Shaping a nanobody against a DUF6483 family protein

A surface that mixes oily side chains with carboxylates poses a double problem: a binder must cover the nonpolar groups without leaving the charged ones stripped of water and short of partners. The site considered here, on a DUF6483 family protein from Neglectibacter, presented this mixture across helices and adjoining loops. All structures and binding effects described were computed, and none was measured in an experiment.

Target sequence: MNGLLTEDYIIRMIHDMVRLLSKILGKQYEQPYGTYEASEIKHSSGLGFPECLYQLADQGEIGRAEDMLFEELDFSDIENLSIALNFYTYLNTFSDDRLEACSFSRDEVLDGLRDCAEEFGVDTALLDAFHD

Starting nanobody: QVQLQESGGGLVQAGGSLRLSCAASGTTLSTYAVGWYRQAPGKERELVAGIFPKGSTYYADSVKSRFTISRDNAKNTVYLQMNSLKPEDTAVYYCAAFDLSSSEPDYWGQGTQVTVSS

Modelled complex:
Amino acid sequence: MNGLLTEDYIIRMIHDMVRLLSKILGKQYEQPYGTYEASEIKHSSGLGFPECLYQLADQGEIGRAEDMLFEELDFSDIENLSIALNFYTYLNTFSDDRLEACSFSRDEVLDGLRDCAEEFGVDTALLDAFHD
Amino acid sequence: QVQLQESGGGLVQAGGSLRLSCAASGTTLSTYAVGWYRQAPGKERELVAGIFPKGSTYYADSVKSRFTISRDNAKNTVYLQMNSLKPEDTAVYYCAAFDLSSSEPDYWGQGTQVTVSS
């Protein structure tokens, strides 16, 4: 019973949601399946706002990074969705222990991603139906 | 034509303070993210502090609590107040402006030298 809610299951739910949301942006395989390396994700973000989010997360300030994301994104510009997708993909590379050390959790990564998609006007209840 | 011009650099003793200015012409900085970067000889350029369109700020760990970034929209200028300066803060400091979603700045200033003597 409880084994179905393992770390791997929720990690896959987050990956699947990122994949489906990426299709809204018209992007193909920009967010590859499987295990990500943190350096691969950070390298694609350069020295700008996404890099600041990654550096805050690296410093253990995940909650602050998420607050900054929600404050600064322009939710009327769908191109900003890619910043959010990359950020939550990056957080999803952290182990549960590392997330807990930052006063965060895997469930909060999923919830944050869902909340962000809803700000862009995406109905995530439909996306959640696919994890069954 | 967007131009960014830094000023306020110079030679200062360890423990001292400087205020850098980044003044823009040809655009309104308030719609851009603005970062201060520094590069010491033989080192890669690093982001030191950033201020974003809606007022969020970022600081590198090495400068937290000592540096403060701020924006004066009336003067179209971003400042970096640097307190408690250390010799390791010695570098050329650049301001840069970029769109929120860009991976690289759209515009760079020419740089201003900061030298902190022991």

In the starting model, the binder's CDR2 loop placed F52 against target F49, C52, M68 and E72, while K54, G55 and S56 hydrogen-bonded to that same glutamate. Binder Y58 lay on target C52, Q55 and L56. From CDR3, F98 rested on target G48 and L100 on target F49, E72 and L73, while framework Y37 held target L47. Each variant was made from the running best and compared with it. Mutations always refer to the binder.

F52→W + P53→L + S56→R was predicted to weaken binding greatly. No reliable pose emerged, so the new contacts were unknown. Binder F52 and S56 had both fitted against target M68 and E72, with P53 at the margin, and enlarging all three may have crowded CDR2.

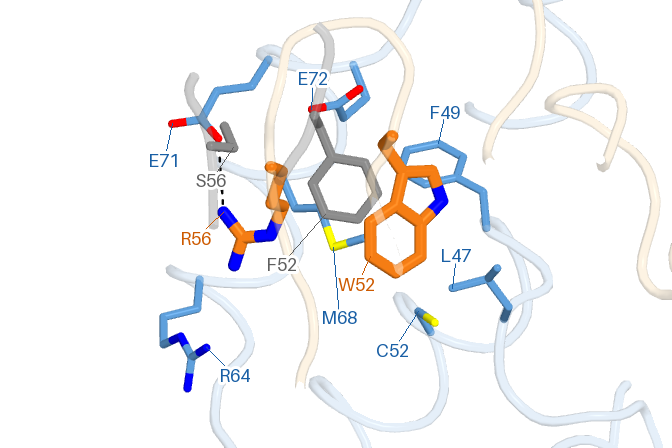
F52→W and S56→R near target F49, M68 and E72, with old side chains in gray, new ones in orange and target residues in blue. Dashes in these pictures mark polar contacts in a single prediction; only those that persist from model to model count as bonds in the text.

The variant S56→R + Y58→V + S102→G + S103→T was predicted to bind far more weakly and could not be placed with confidence. Arginine might seem a natural partner for target E71 and E72, but it needs much more room than the serine that had bonded to them. Valine probably could not span the helix face under binder Y58. The two CDR3 serines had made only glancing contact.

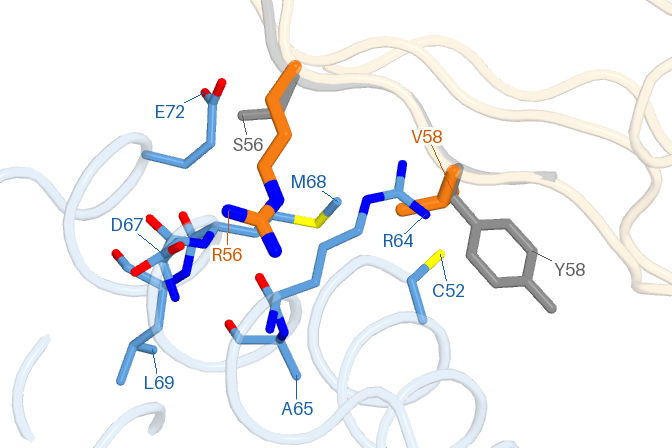
S56→R and Y58→V laid onto the earlier pose, near target C52, R64, M68 and E72.

With K54→T + S56→E + S101→M + S103→G, predicted binding weakened sharply, and the model settled on no dependable complex. Binder K54 and S56 had both engaged target E71 and E72. Removing a positive charge and adding a negative one beside these carboxylates plausibly caused repulsion, although the CDR3 mutations could have contributed.

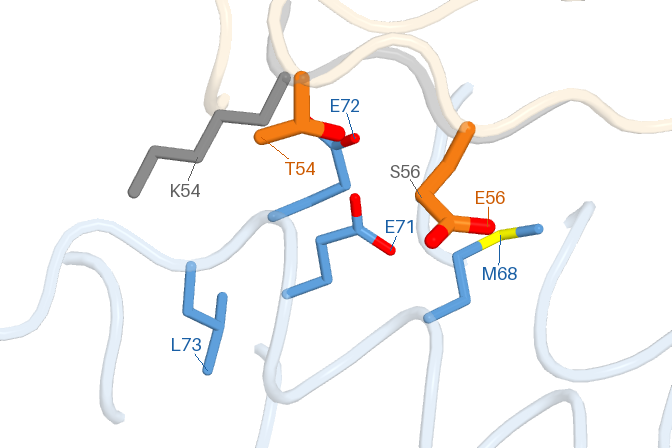
S56→E and K54→T superimposed on the earlier pose, beside target M68, E71, E72 and L73.

F52→W + Y58→F + S102→R was predicted to bind more weakly. The tryptophan kept target F49, M68 and E72 but lost C52, suggesting that the larger ring sat differently. Binder F58 preserved the tyrosine's packing without its hydrogen bond to target Q55, and R102 merely grazed target P50. A new bond from binder K54 to the backbone of target E71 apparently did not compensate.

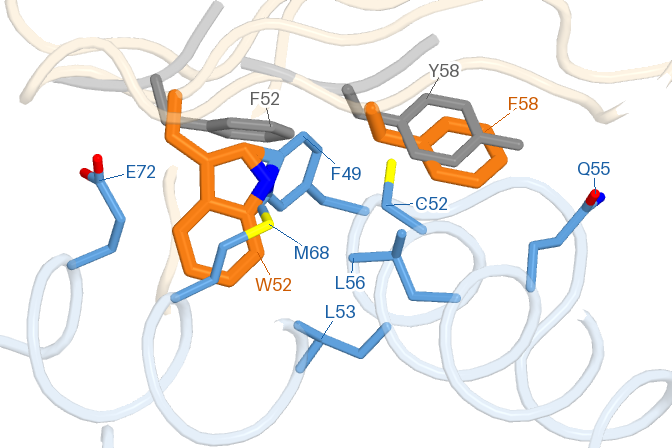
F52→W and Y58→F among target F49, C52, Q55, L56 and M68.

S56→G + Y58→F + Y59→F + S101→V left predicted binding about the same and was not adopted. Glycine gave up the serine's side-chain contacts but kept the backbone bond to target E72. Hydrogen bonds from binder positions 58 and 64 disappeared, while F59 and S103 gained backbone bonds to target Q59 and G48, respectively. Binder position 101 moved from target I83 to N80. These gains and losses may have balanced.

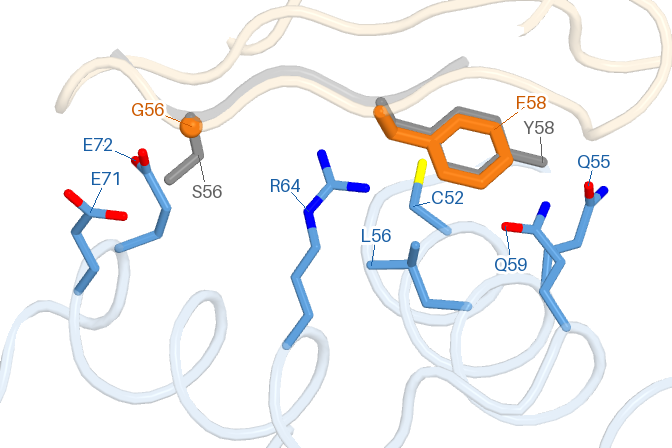
Y58→F and S56→G with target Q55, L56, E71 and E72.

For S56→D + Y58→W + S103→N, the prediction was much weaker binding, with no trustworthy pose. Aspartate would have brought negative charge to where the serine hydroxyl met target E71 and E72, and tryptophan may have been too broad for the tyrosine's place on the helix.

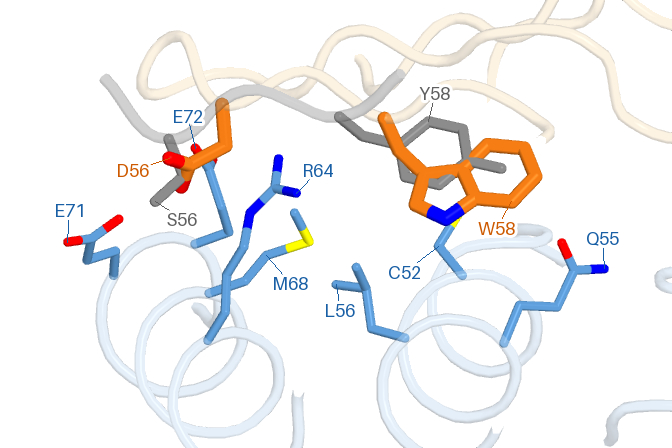
Y58→W and S56→D near target C52, Q55, E71 and E72.

F52→W + L100→I + S102→P was predicted to weaken binding. This time tryptophan retained all the partners of binder F52, and position 102 stayed peripheral. The clearest loss was at binder I100, which only brushed target F49 and E72 and no longer reached L73. Isoleucine is as nonpolar as leucine but branches closer to the backbone, so shape may have mattered.

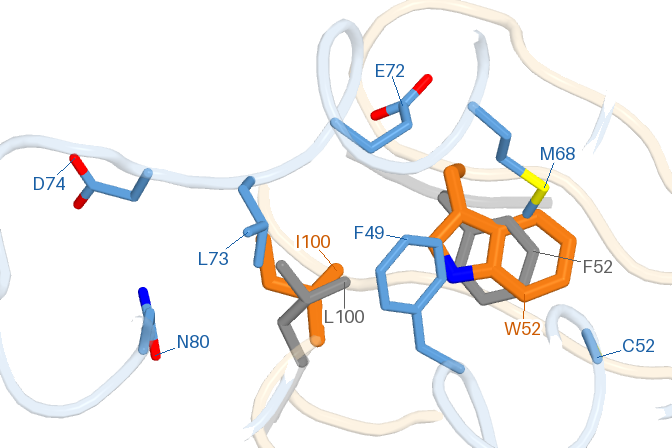
F52→W and L100→I beside target F49, M68, E72 and L73.

The combination F52→T + Y59→F + S103→L was predicted to bind far more weakly, and its placement was uncertain. Binder Y59 and S103 had scarcely met the target, whereas F52 had covered the patch around target F49 and M68. Losing that ring was a likely cause, though it was not tested alone.

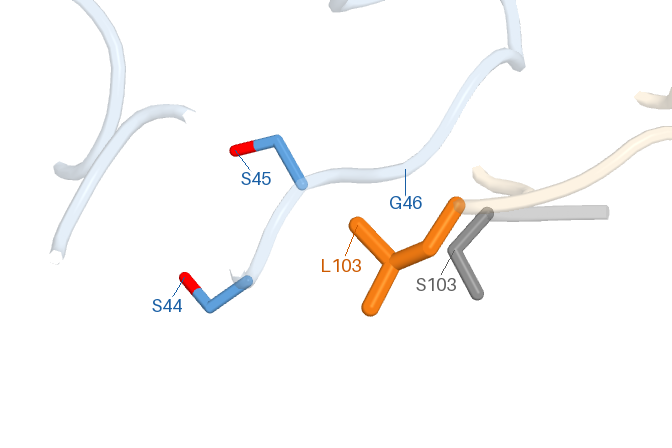
S103→L near target S44, S45 and G46.

Y32→L + F52→Y + L100→R + S101→R weakened predicted binding. Tyrosine kept the contacts of binder F52, and position 32 had no lasting contact before or after. Binder R100, however, abandoned target F49, E72 and L73, and R101 only skimmed target N80 and I83. A long, charged side chain seemed a poor substitute for the leucine's nonpolar packing.

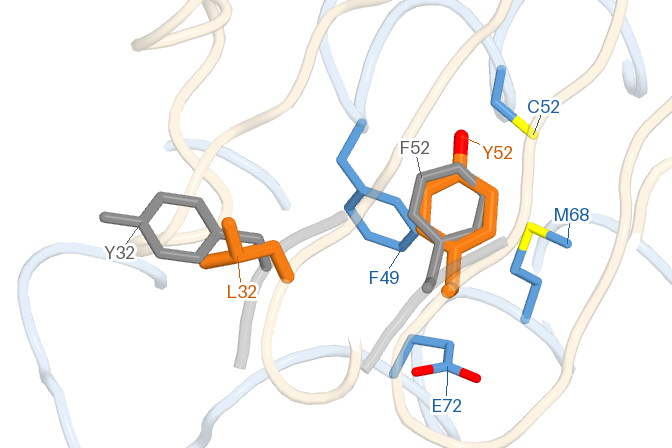
F52→Y and Y32→L, shown with target F49, C52, M68 and E72.

F52→Y + P53→E + F98→H was predicted to bind more weakly. Binder Y52 and H98 both hydrogen-bonded to the backbone of target L47, but binder Y37 lost its packing on that leucine, and K64 its bond to target Q59. Binder E53 gained a backbone bond to target E72 while bringing a like charge close to it. Repulsion and rearranged packing may have outweighed the added bonds.

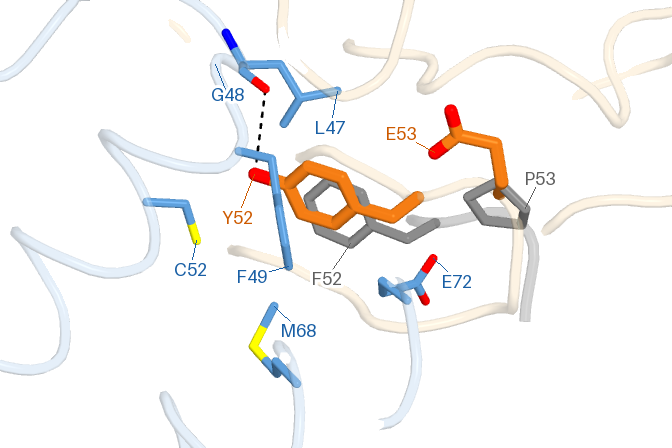
F52→Y and P53→E near target L47, F49, M68 and E72.

S56→Y + T57→W + F98→S + S101→F was predicted to weaken binding severely. The new CDR2 rings leaned on target R64, and binder F101 on target N80. Yet the serine's side-chain bonds to target E71 and E72 were gone, binder S98 no longer covered target G48, and binder L100 slipped off target E72. Extra aromatic surface seemed unable to replace the original fit.

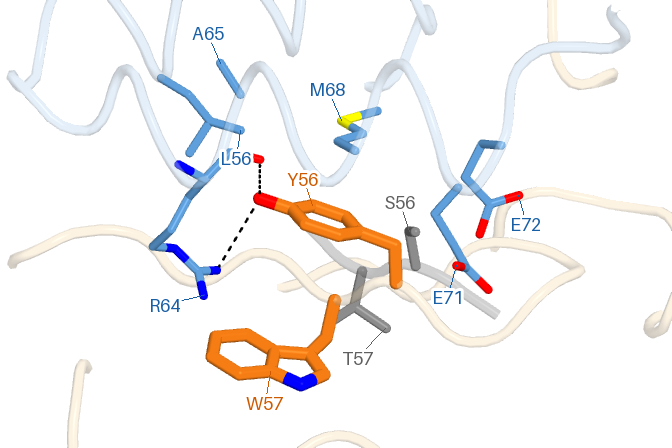
S56→Y and T57→W beside target R64, M68, E71 and E72.

V34→T + P53→L + Y58→F + D106→L was predicted to strengthen binding and became the running best. Binder L53 gained a backbone bond to target E72, and F58 stayed on target C52, Q55 and L56 without the hydroxyl's bond. Binder positions 34 and 106 made no persistent contact. Removing an aspartate may have suited the acidic target, but no single mutation could be credited.

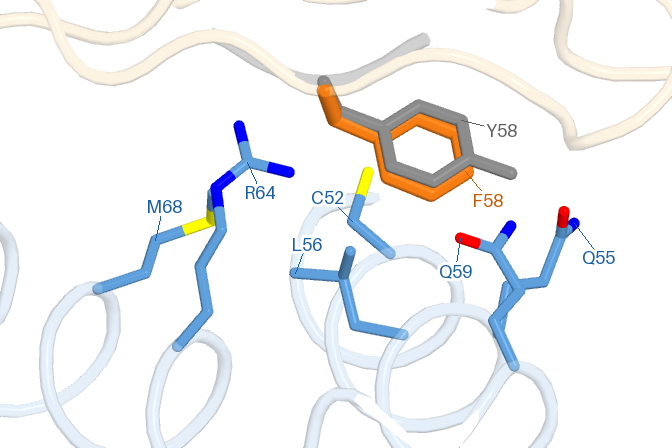
Y58→F against target C52, Q55 and L56.

On that background, Y59→L + L100→V + L106→K was predicted to bind more tightly and was carried forward. Binder L59 formed a backbone bond to target Q59, while binder K64 lost its bond to that residue. Valine left target E72 but, unlike isoleucine earlier, held F49 and L73, so branching near the backbone was not itself an obstacle. Binder E104 and P105 settled on target G46 and L47, respectively, suggesting a better seated CDR3.

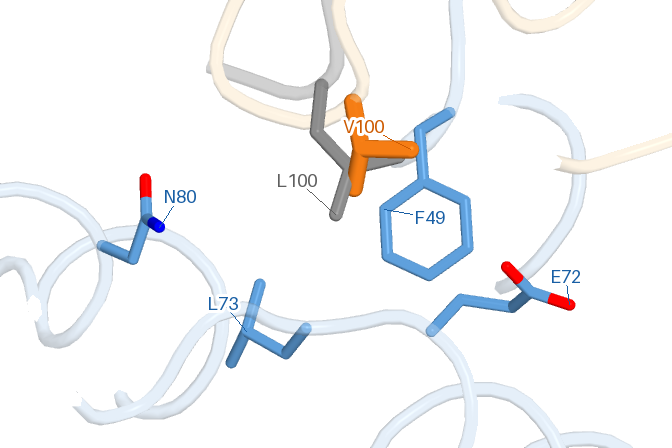
L100→V with target F49, E72, L73 and N80.

L53→P + D99→K + E104→W strengthened predicted binding, and all three mutations were kept. Tryptophan extended the contact at binder position 104 from target G46 onto L47, which binder W108 released, and binder V100 picked up target E72. Restoring proline gave up the backbone bond at position 53, suggesting that it was dispensable. Binder K99 had no stable partner, so any benefit from it may have been electrostatic and longer in range.

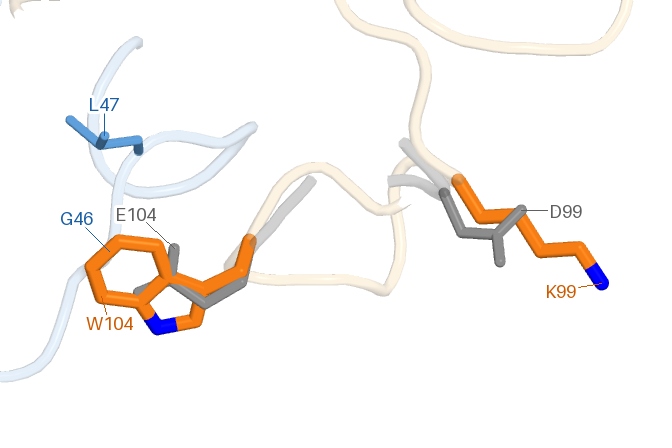
E104→W and D99→K, shown with target G46 and L47.

T57→A + V100→A + S101→D was predicted to bind more weakly than the new running best. Binder A57 kept the backbone bond to target R64, D101 bonded to target N80, and S102 and S103 gained contacts with target F49 and P50, respectively. Alanine at position 100, however, lost target L73 and hardly reached F49 and E72, a loss of packing that probably outweighed those gains.

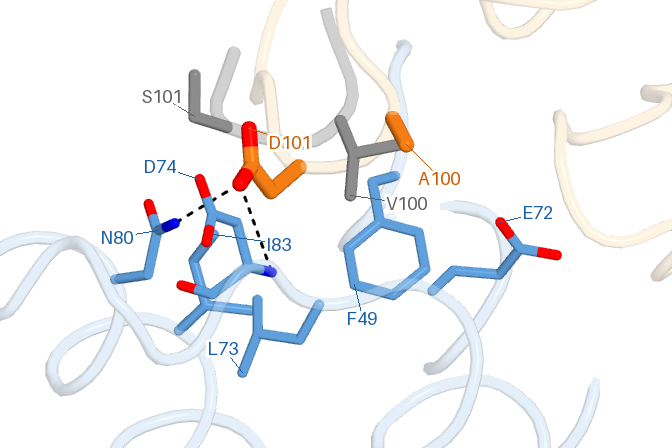
V100→A and S101→D near target F49, L73, N80 and I83.

With F52→Y + S101→T + S103→H, binding was predicted to weaken greatly. Tyrosine kept the ring's partners, threonine met target I83, and histidine lay on target P50 and bonded to E51. Elsewhere, binder V100 lost target L73, binder L47 lost target E51, binder L59 lost its bond to target Q59, and binder D61 approached the like charge of target E61. These shifts suggested a disturbed fit but did not fully explain the size of the decline.

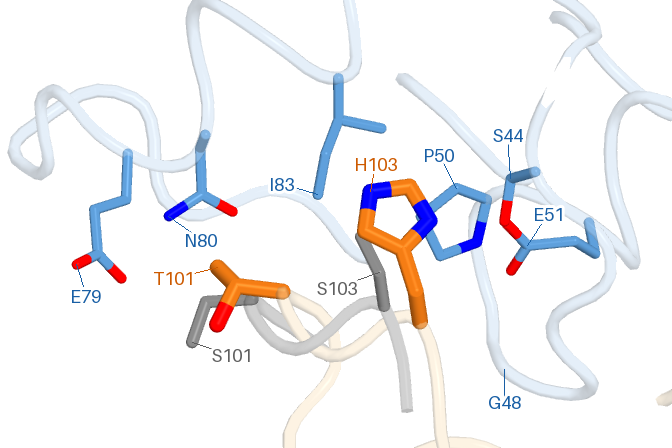
S103→H and S101→T beside target P50, E51, N80 and I83.

The best design overall was the one produced by L53→P + D99→K + E104→W. Relative to the start it carried V34→T + Y58→F + Y59→L + D99→K + L100→V + E104→W + D106→K, and it was predicted to bind far more tightly, with a confidently modelled interface.

Final nanobody: QVQLQESGGGLVQAGGSLRLSCAASGTTLSTYATGWYRQAPGKERELVAGIFPKGSTFLADSVKSRFTISRDNAKNTVYLQMNSLKPEDTAVYYCAAFKVSSSWPKYWGQGTQVTVSS

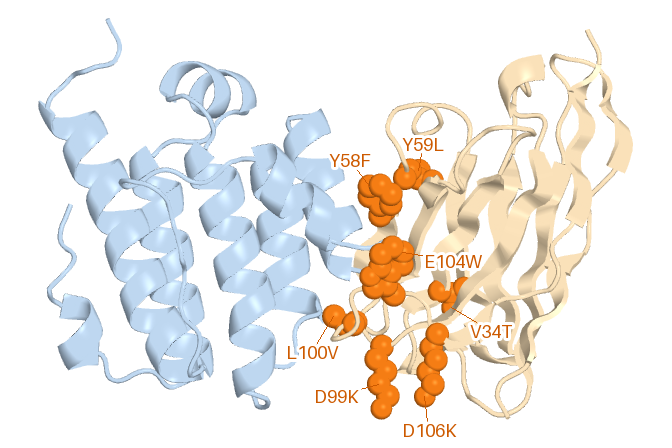
The final complex, with the target in pale blue, the binder in pale orange and side chains that differ from the start as orange spheres.

The predictions favored a binder with phenylalanine at position 52, covering target F49, C52 and M68, and a compact K54, G55 and S56 segment hydrogen-bonding to target E72. Binder position 58 suited phenylalanine or tyrosine, and position 100 valine or leucine, able to reach target F49 and L73. Along the target loop from G46 to G48, the favored design offered packing from Y37, F98, W104 and P105 and backbone bonds from S103. It also kept a salt bridge from binder K64 to target E61 and carried fewer acidic residues in CDR3.

The predictions disfavored variants that replaced binder F52 or F98, put bulky or charged groups at position 56, added acids near target E71 and E72, or loosened the packing at position 100. Because mutations always came in groups, these preferences remained inferences, but added contacts repeatedly failed to improve predicted binding when the central fit was disturbed.